User: What are we starting from, and how does the binder sit?

The target, an acetyltransferase from Idiomarina xiamenensis: MVTTPRDWQIDVVGEPQQSDLEQLRRGLRQYNDEQAGSWPRQELACFVRAEDGRVLGGVYGRITFAWLHVEWLWVGAELRGQGIASDLLKRLEQHAKEHLQASNGYLETASFQALGFYKKQGYQVFGQLDDMPPGHSCYFLKKAL

The starting 79-residue minibinder: GKKLYLEFVVRFEDENGDQTISVLLEMKPSSSPSEPKRTIVDVVFENEDGSTSTYRATVDSPDGDPGSADTDLRIERIS

Structure prediction before any mutation:
Amino acid sequence: MVTTPRDWQIDVVGEPQQSDLEQLRRGLRQYNDEQAGSWPRQELACFVRAEDGRVLGGVYGRITFAWLHVEWLWVGAELRGQGIASDLLKRLEQHAKEHLQASNGYLETASFQALGFYKKQGYQVFGQLDDMPPGHSCYFLKKAL
Amino acid sequence: GKKLYLEFVVRFEDENGDQTISVLLEMKPSSSPSEPKRTIVDVVFENEDGSTSTYRATVDSPDGDPGSADTDLRIERIS
């Protein structure tokens, strides 16, 4: 019996090279563009700053296939209780809807974070992972913008 | 007094790579009616081939307060 040697190899690495990861990103991007059209990267943020430039609160997200993914929302203790988190989120949502062609938004939040806050903002739970982290749940929420 | 600032940041990809545009506005007290305020900032990027790309950031604050929820940021390629 004669077998042909493999001309490729499978390895698992713990600390991958950044140039290798970039090759993965480009390959996936090319495939996605072929299937769904071009969706260039779009990110947006809104910060509240003190006079000295220190960030007192902010919101950050990006557009993925016409969806706004709200990745971070945080308001420092000195700004809490004043509606600032709600205001920041609304600004991010409005900009994404009006100027970046996002019809929907989504996010995830842990059971110990602010699930009630996002529900008040019109987000609805559509998924849940338990023990993420152990002893807590991660909720996935979405909203039509 | 204690001043706060609102910074809008948009990052996007064009034919020249990743571009970032930031607009920083002082939040004013809303103790009285104010005229609408429009702030326009042109951001010029120098491309590798020596040409330029220009983006216009327009911030409209209908009540004159960038902290207002009605404030809108628009970014347009203009060259």
């Amino acid at each position: 019996m004669v077998t042909t040697p493999r001309d490729w190899q499978i390895d698992v690495v713990g600390e991958p090279q950044q140039s290798d990861l970039e090759q993965l990103r480009r390959g996936l991007r090319q495939y996605n563009d072929e299937q769904a059209g071009s969706w260039p990267r779009q990110e947006l943020a809104c910060f509240v700053r003190a006079e000295d430039g220190r960030v007192l609160g902010g919101v950050y997200g990006r557009i993925t296939f016409a969806w706004l993914h709200v990745e971070w929302l945080w308001v420092g203790a000195e700004l809490r209780g004043q509606g600032i988190a709600s205001d920041l989120l609304k600004r991010l949502e409005q900009h994404a809807k009006e100027h970046l062609q996002a019809s929907n938004g989504y996010l995830e939040t842990a059971s110990f974070q602010a699930l009630g806050f996002y529900k008040k903002q019109g987000y609805q739970v559509f998924g849940q992972l338990d023990d993420m982290p152990p002893g807590h749940s991660c909720y996935f929420l979405k909203k039509a913008l | 007094g204690k001043k706060l600032y609102l910074e809008f940041v948009v990052r996007f990809e064009d034919e020249n790579g990743d571009q970032t545009i930031s607009v920083l506005l002082e939040m004013k007290p809303s103790s009285s009616p104010s005229e609408p305020k429009r702030t326009i900032v042109d951001v010029v990027f120098e491309n590798e081939d020596g040409s330029t790309s220009t983006y216009r950031a327009t911030v409209d604050s209908p009540d004159g307060d960038p902290g207002s929820a009605d404030t809108d940021l628009r970014i347009e390629r203009i060259s």

Model: Its first strand pairs with a target strand, with Tyr5, Glu7, Val9, Arg11 and Glu13 making backbone hydrogen bonds to target Arg49, Phe47, Ala45, Glu43 and Arg41. Binder residues 66–68 and 72–74 meet a target helix at Arg91, His95 and His99. All structures and binding effects here are computed, not measured.

User: Say whether the binder replacement Leu6Gly raises binding.

Model: It doesn't; it lowers predicted binding. Leu6, in the first strand, rests against target Cys46, whereas glycine only grazes Phe47. Contacts appear elsewhere, but glycine's missing side chain and flexibility probably cost more.

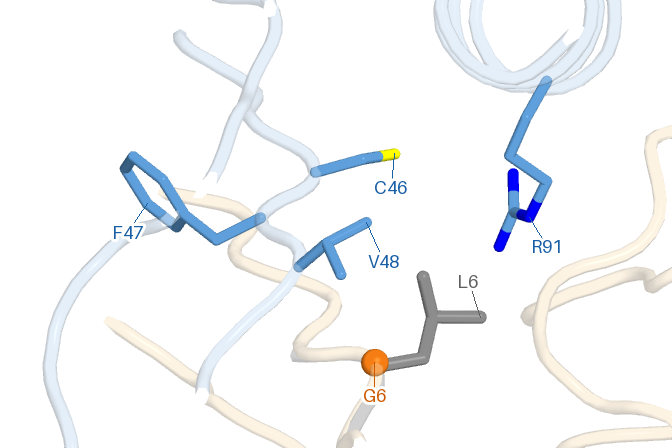
Leu6Gly near target Cys46, Phe47, Val48 and Arg91, with the old side chain gray, the new orange and target residues blue. These views use one predicted model apiece and draw its polar contacts as dashes; the discussion ignores those that don't recur across predictions.

User: So if I introduce Glu7Val and Leu73Val, does binding go down?

Model: Yes, it is predicted to drop sharply, with no reliable pose. Glu7 lies against target Phe47 and forms a salt bridge with Arg49, which valine cannot do. Leu73, in the fifth strand, rests on target His95. Either replacement could be responsible.

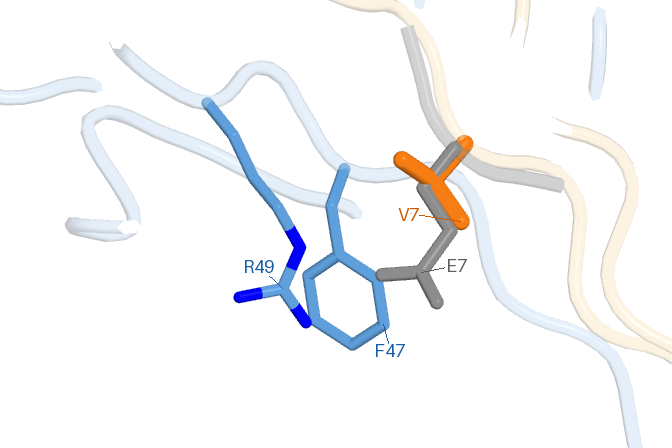
Glu7Val beside target Phe47 and Arg49.

User: Does Phe8Tyr leave binding unchanged?

Model: No, predicted binding goes up. In the first strand, Phe8 only brushes target Ala45 and Arg91. Tyrosine packs against Cys46 and hydrogen-bonds to Arg91, so its added hydroxyl plausibly anchors the ring. This becomes the best design so far.

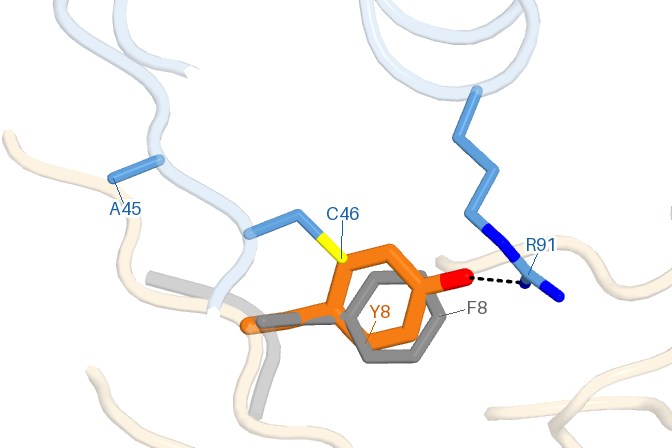
Phe8Tyr among target Ala45, Cys46 and Arg91.

User: Is the Tyr5His, Glu13Asn variant a stronger or weaker binder than the best design so far?

Model: A much weaker one, by prediction. Histidine keeps the backbone bond to target Arg49 but loses the packing on Glu51. Neutral Asn13 gives up the salt bridge to target Arg29, the contact with Pro40 and the hydrogen bonds to Arg41. That looks the larger loss, though neither replacement is tested alone.

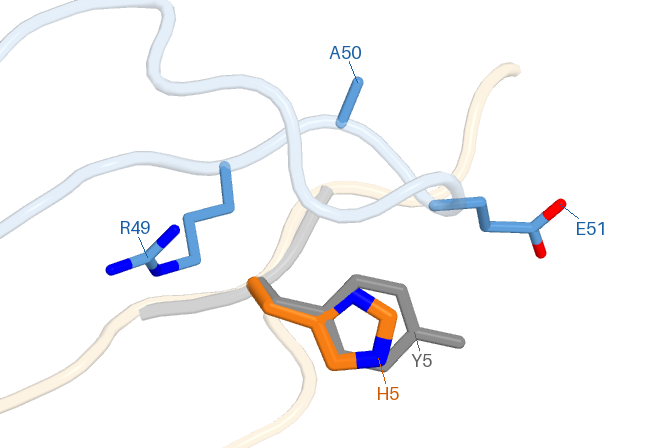
Tyr5His beside target Arg49, Ala50 and Glu51.

User: Estimate whether Leu73Ile improves, impairs or maintains binding.

Model: It likely impairs it. Isoleucine keeps the backbone bond to target His95 but loses the packing there and the bond to His99. Binder Pro66 also lets go of target Arg91. Branching next to the backbone may fit poorly here.

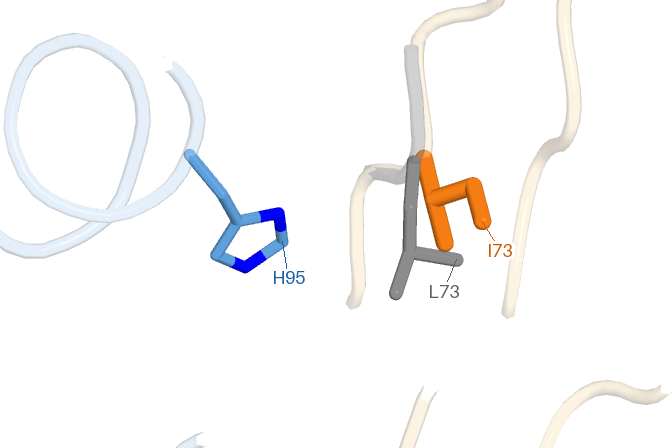
Leu73Ile beside target His95.

User: How would you characterise the impact of Glu7Trp and Asp72Glu on the bound state?

Model: It is predicted to be strongly destabilised, leaving no dependable pose. Bulky tryptophan cannot replace the salt bridge to target Arg49. Asp72 hydrogen-bonds to target His99 near the acidic Glu98, where a longer acid might sit badly. The two effects cannot be separated.

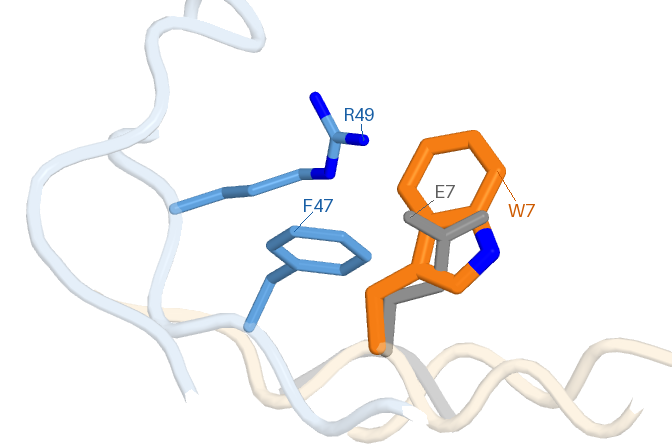
Glu7Trp beside target Phe47 and Arg49.

User: Say whether Leu6Ile with Arg11Pro raises binding.

Model: It doesn't; predicted binding falls steeply. Ile6 makes only glancing contacts around target Cys46. Pro11 still touches target Glu43 but, lacking an amide hydrogen, loses the backbone bond, and binder Glu13 loses its bridge to target Arg29. Proline disrupting the strand pairing is a plausible cause.

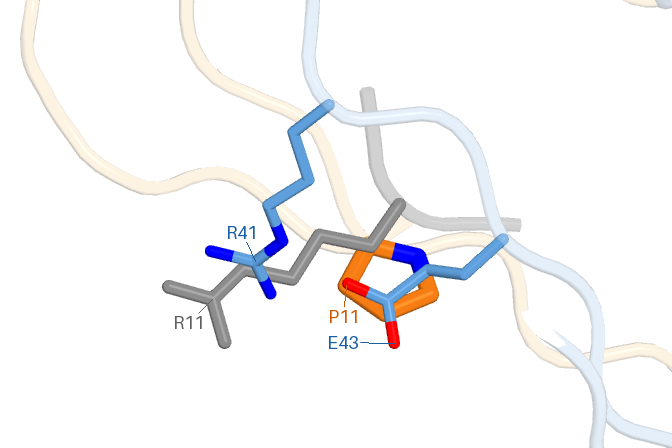
Arg11Pro beside target Arg41 and Glu43.

User: If I introduce Leu6Phe and Ala69Ser, does binding go down?

Model: Yes, in the prediction it drops. Phe6 keeps target Cys46 and adds Val48, Leu88 and Arg91, while loop residue 69 stays at the fringe of the target helix. These contacts don't explain the decline.

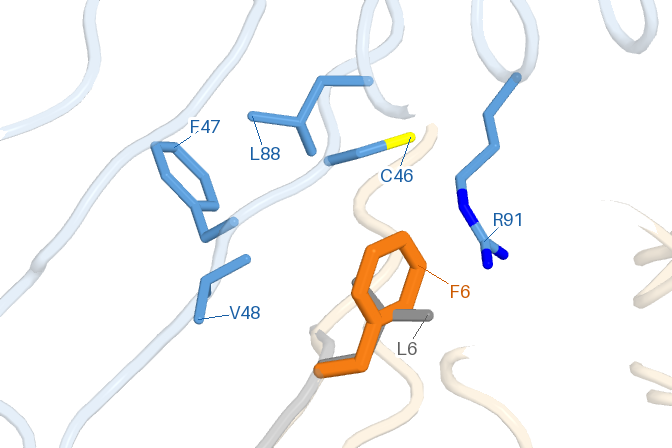
Leu6Phe among target Cys46, Phe47, Val48, Leu88 and Arg91.

User: Do Leu6Glu and Arg74Val leave binding unchanged?

Model: No, computed binding goes down. Glu6 keeps target Cys46 and gains a salt bridge to Arg91, but the shorter Val74 hardly reaches target His99, and binder Glu13 loses a hydrogen bond to target Arg41. Those losses, or a charge in greasy surroundings, may outweigh the bridge.

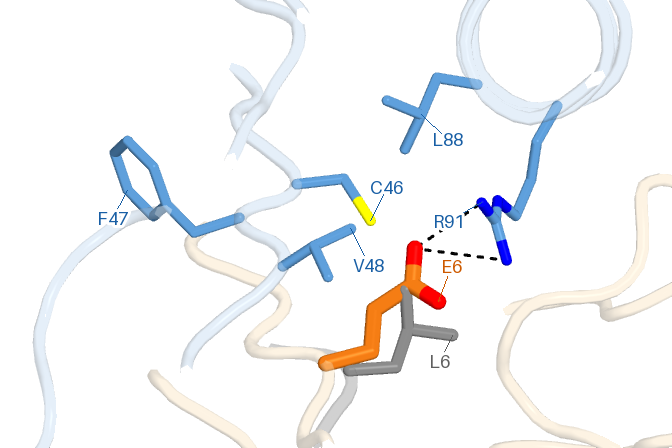
Leu6Glu among target Cys46, Phe47, Val48, Leu88 and Arg91.

User: Which describes the Tyr8Val, Met27Gln variant, a stronger binder or a weaker one?

Model: A far weaker one in the model, with no trustworthy pose. Valine has neither the ring that covers target Cys46 nor a hydroxyl for Arg91. Loop residue Met27 only skims target Val48, so I suspect position 8, though glutamine could contribute.

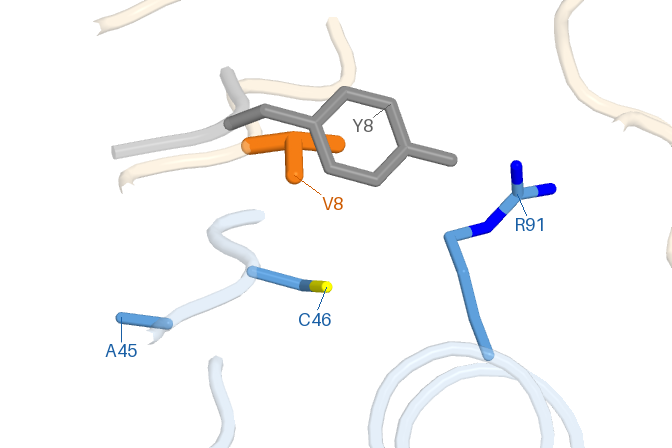
Tyr8Val among target Ala45, Cys46 and Arg91.

User: Would Leu4Lys with Pro66Phe improve, impair or maintain binding?

Model: It likely maintains it. Both are loop positions. Lys4 settles against target Leu56 and Leu79, where leucine had little contact, while Phe66 loses the backbone bond to target Arg91. Gain and loss may cancel, and neither replacement is kept.

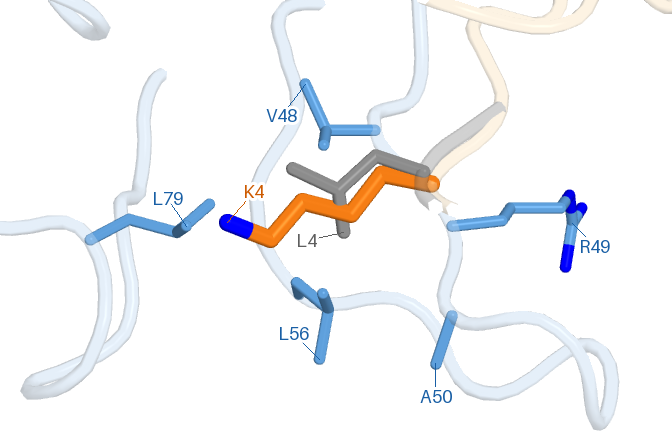
Leu4Lys near target Val48, Arg49, Ala50, Leu56 and Leu79.

User: What is the impact of Gly1Lys on the bound state?

Model: It is predicted to be essentially unaltered. Neither residue at this end of the binder has a lasting target contact, and glycine stays.

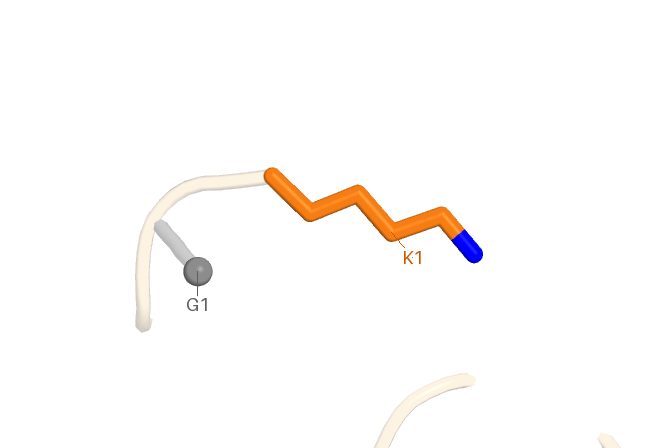
Gly1Lys, with no target residue close enough to draw.

User: Say whether Gly67Glu with Leu73Val raises binding.

Model: It doesn't; it greatly lowers predicted binding. Glu67 keeps the loop's backbone bond to target Arg91. Val73, like isoleucine earlier, loses the packing on target His95 and the bond to His99. That again suggests a poor fit for early branching, although replacing glycine may also strain the loop.

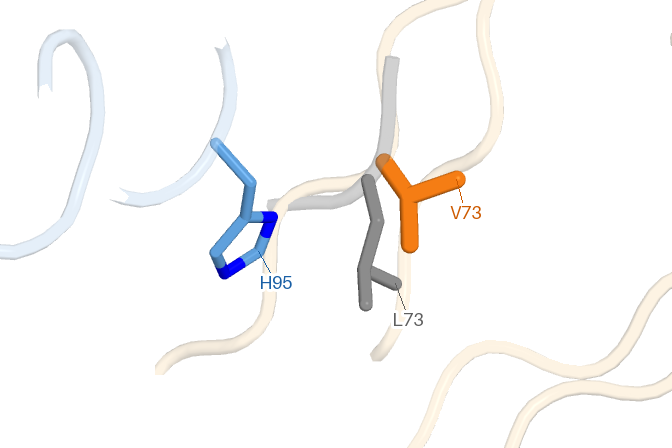
Leu73Val beside target His95.

User: So if I introduce Leu6Met and Ser68Asn, does binding go down?

Model: No, it is predicted to go up. Flexible methionine trades target Cys46 for Val48, Leu88 and Arg91. Asn68 keeps the backbone bond to Arg91, while binder Ala69 now rests on target Asp87 and binder Asp70 forms a salt bridge with target Lys90. The loop may be better seated, but the credit belongs to the pair. Both enter the best design so far.

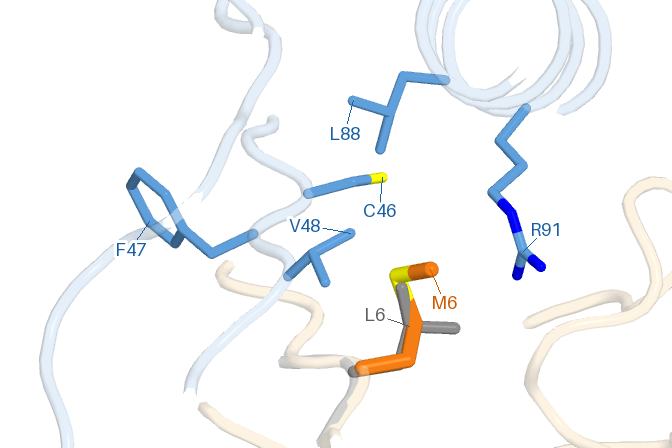
Leu6Met among target Cys46, Phe47, Val48, Leu88 and Arg91.

User: Does Glu46Lys leave binding unchanged?

Model: Yes, about unchanged by prediction. This position in the binder's third strand has no steady target contact with either charge, so glutamate stays.

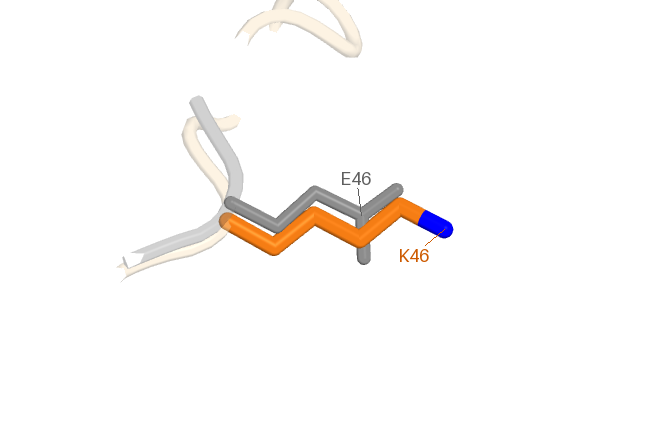
Glu46Lys, with no target residue near enough to show.

User: Is the Met6Ile, Pro29Asp variant stronger or weaker than the best design so far?

Model: Stronger, as modelled, and both replacements carry forward. Ile6 keeps only the packing on target Arg91, and binder loop position 29 makes no stable contact either way, so contacts don't explain the gain. Isoleucine's liking for strands may help, and its earlier showing with Arg11Pro may owe more to the proline.

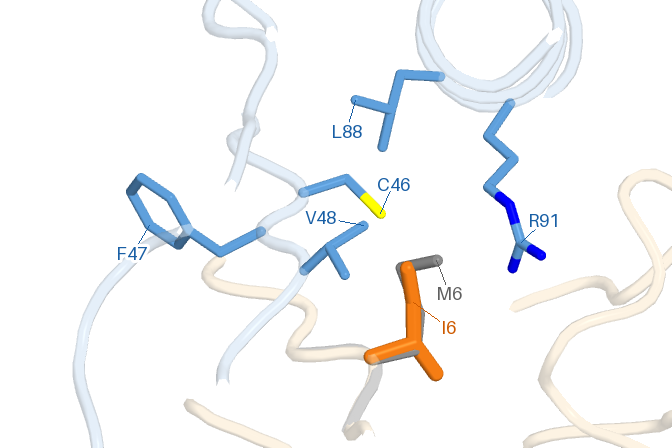
Met6Ile among target Cys46, Phe47, Val48, Leu88 and Arg91.

User: Estimate whether Arg77Lys improves, impairs or maintains binding.

Model: It likely maintains it. This fifth-strand position keeps its positive charge and still has no persistent target contact. Arginine stays.

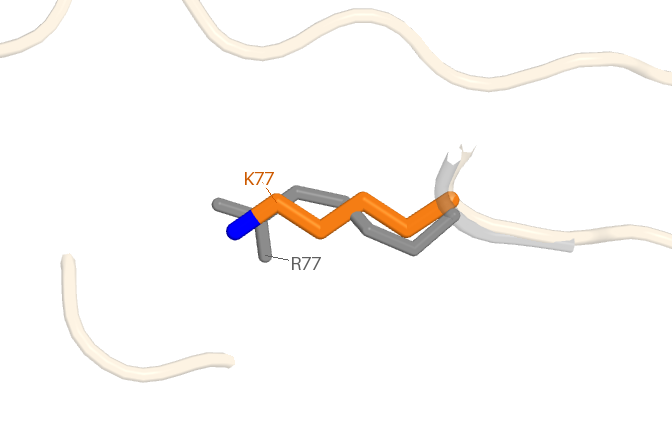
Arg77Lys, with no target residue within drawing range.

User: How does Glu46Lys affect the bound state in this newer background?

Model: Again it is predicted to be about unaltered. Neither side chain engages the target, and the replacement is not kept.

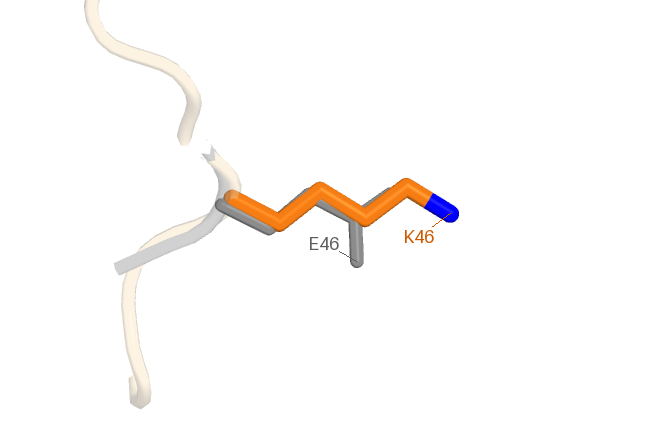
Glu46Lys, without any target residue close enough to appear.

User: Which design is best overall?

Model: The one carrying Leu6Ile, Phe8Tyr, Pro29Asp and Ser68Asn relative to the start. It is predicted to bind far better, with a confidently modelled interface.

Its sequence: GKKLYIEYVVRFEDENGDQTISVLLEMKDSSSPSEPKRTIVDVVFENEDGSTSTYRATVDSPDGDPGNADTDLRIERIS

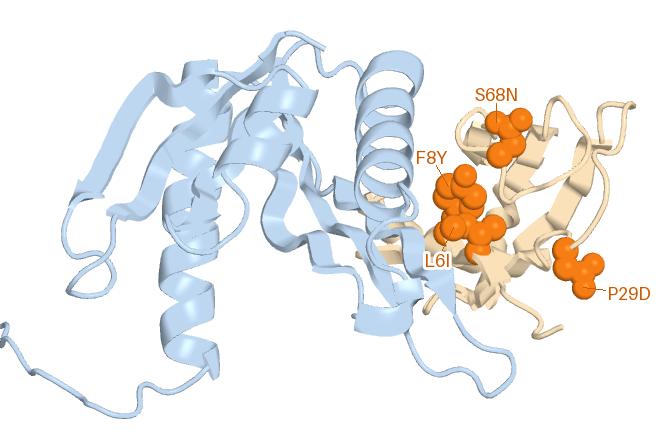
The final complex, target pale blue and binder pale orange, with side chains that differ from the start as orange spheres.

User: What does this target want from a binder?

Model: The predictions favor an unbroken strand paired with target residues 41–49, with acids at binder positions 7 and 13 facing target Arg49 and Arg29, although those acids are only replaced in combinations. Tyrosine at binder position 8, reaching target Cys46 and Arg91, is the clearest single gain. Position 6 does best with isoleucine or methionine, each alongside another replacement, and more contacts there are not necessarily better.

Along the target helix, they favor a binder loop that offers backbone bonds to Arg91 and an aspartate to Lys90, then Leu73 against target His95, with Asp72 and Arg74 at target His99.

They argue against glycine at binder position 6 and isoleucine at 73 and, less directly, against valine at 8 or 73, proline at 11, and losing either strand acid. The replacements tried at binder positions 1, 46 and 77 make little predicted difference.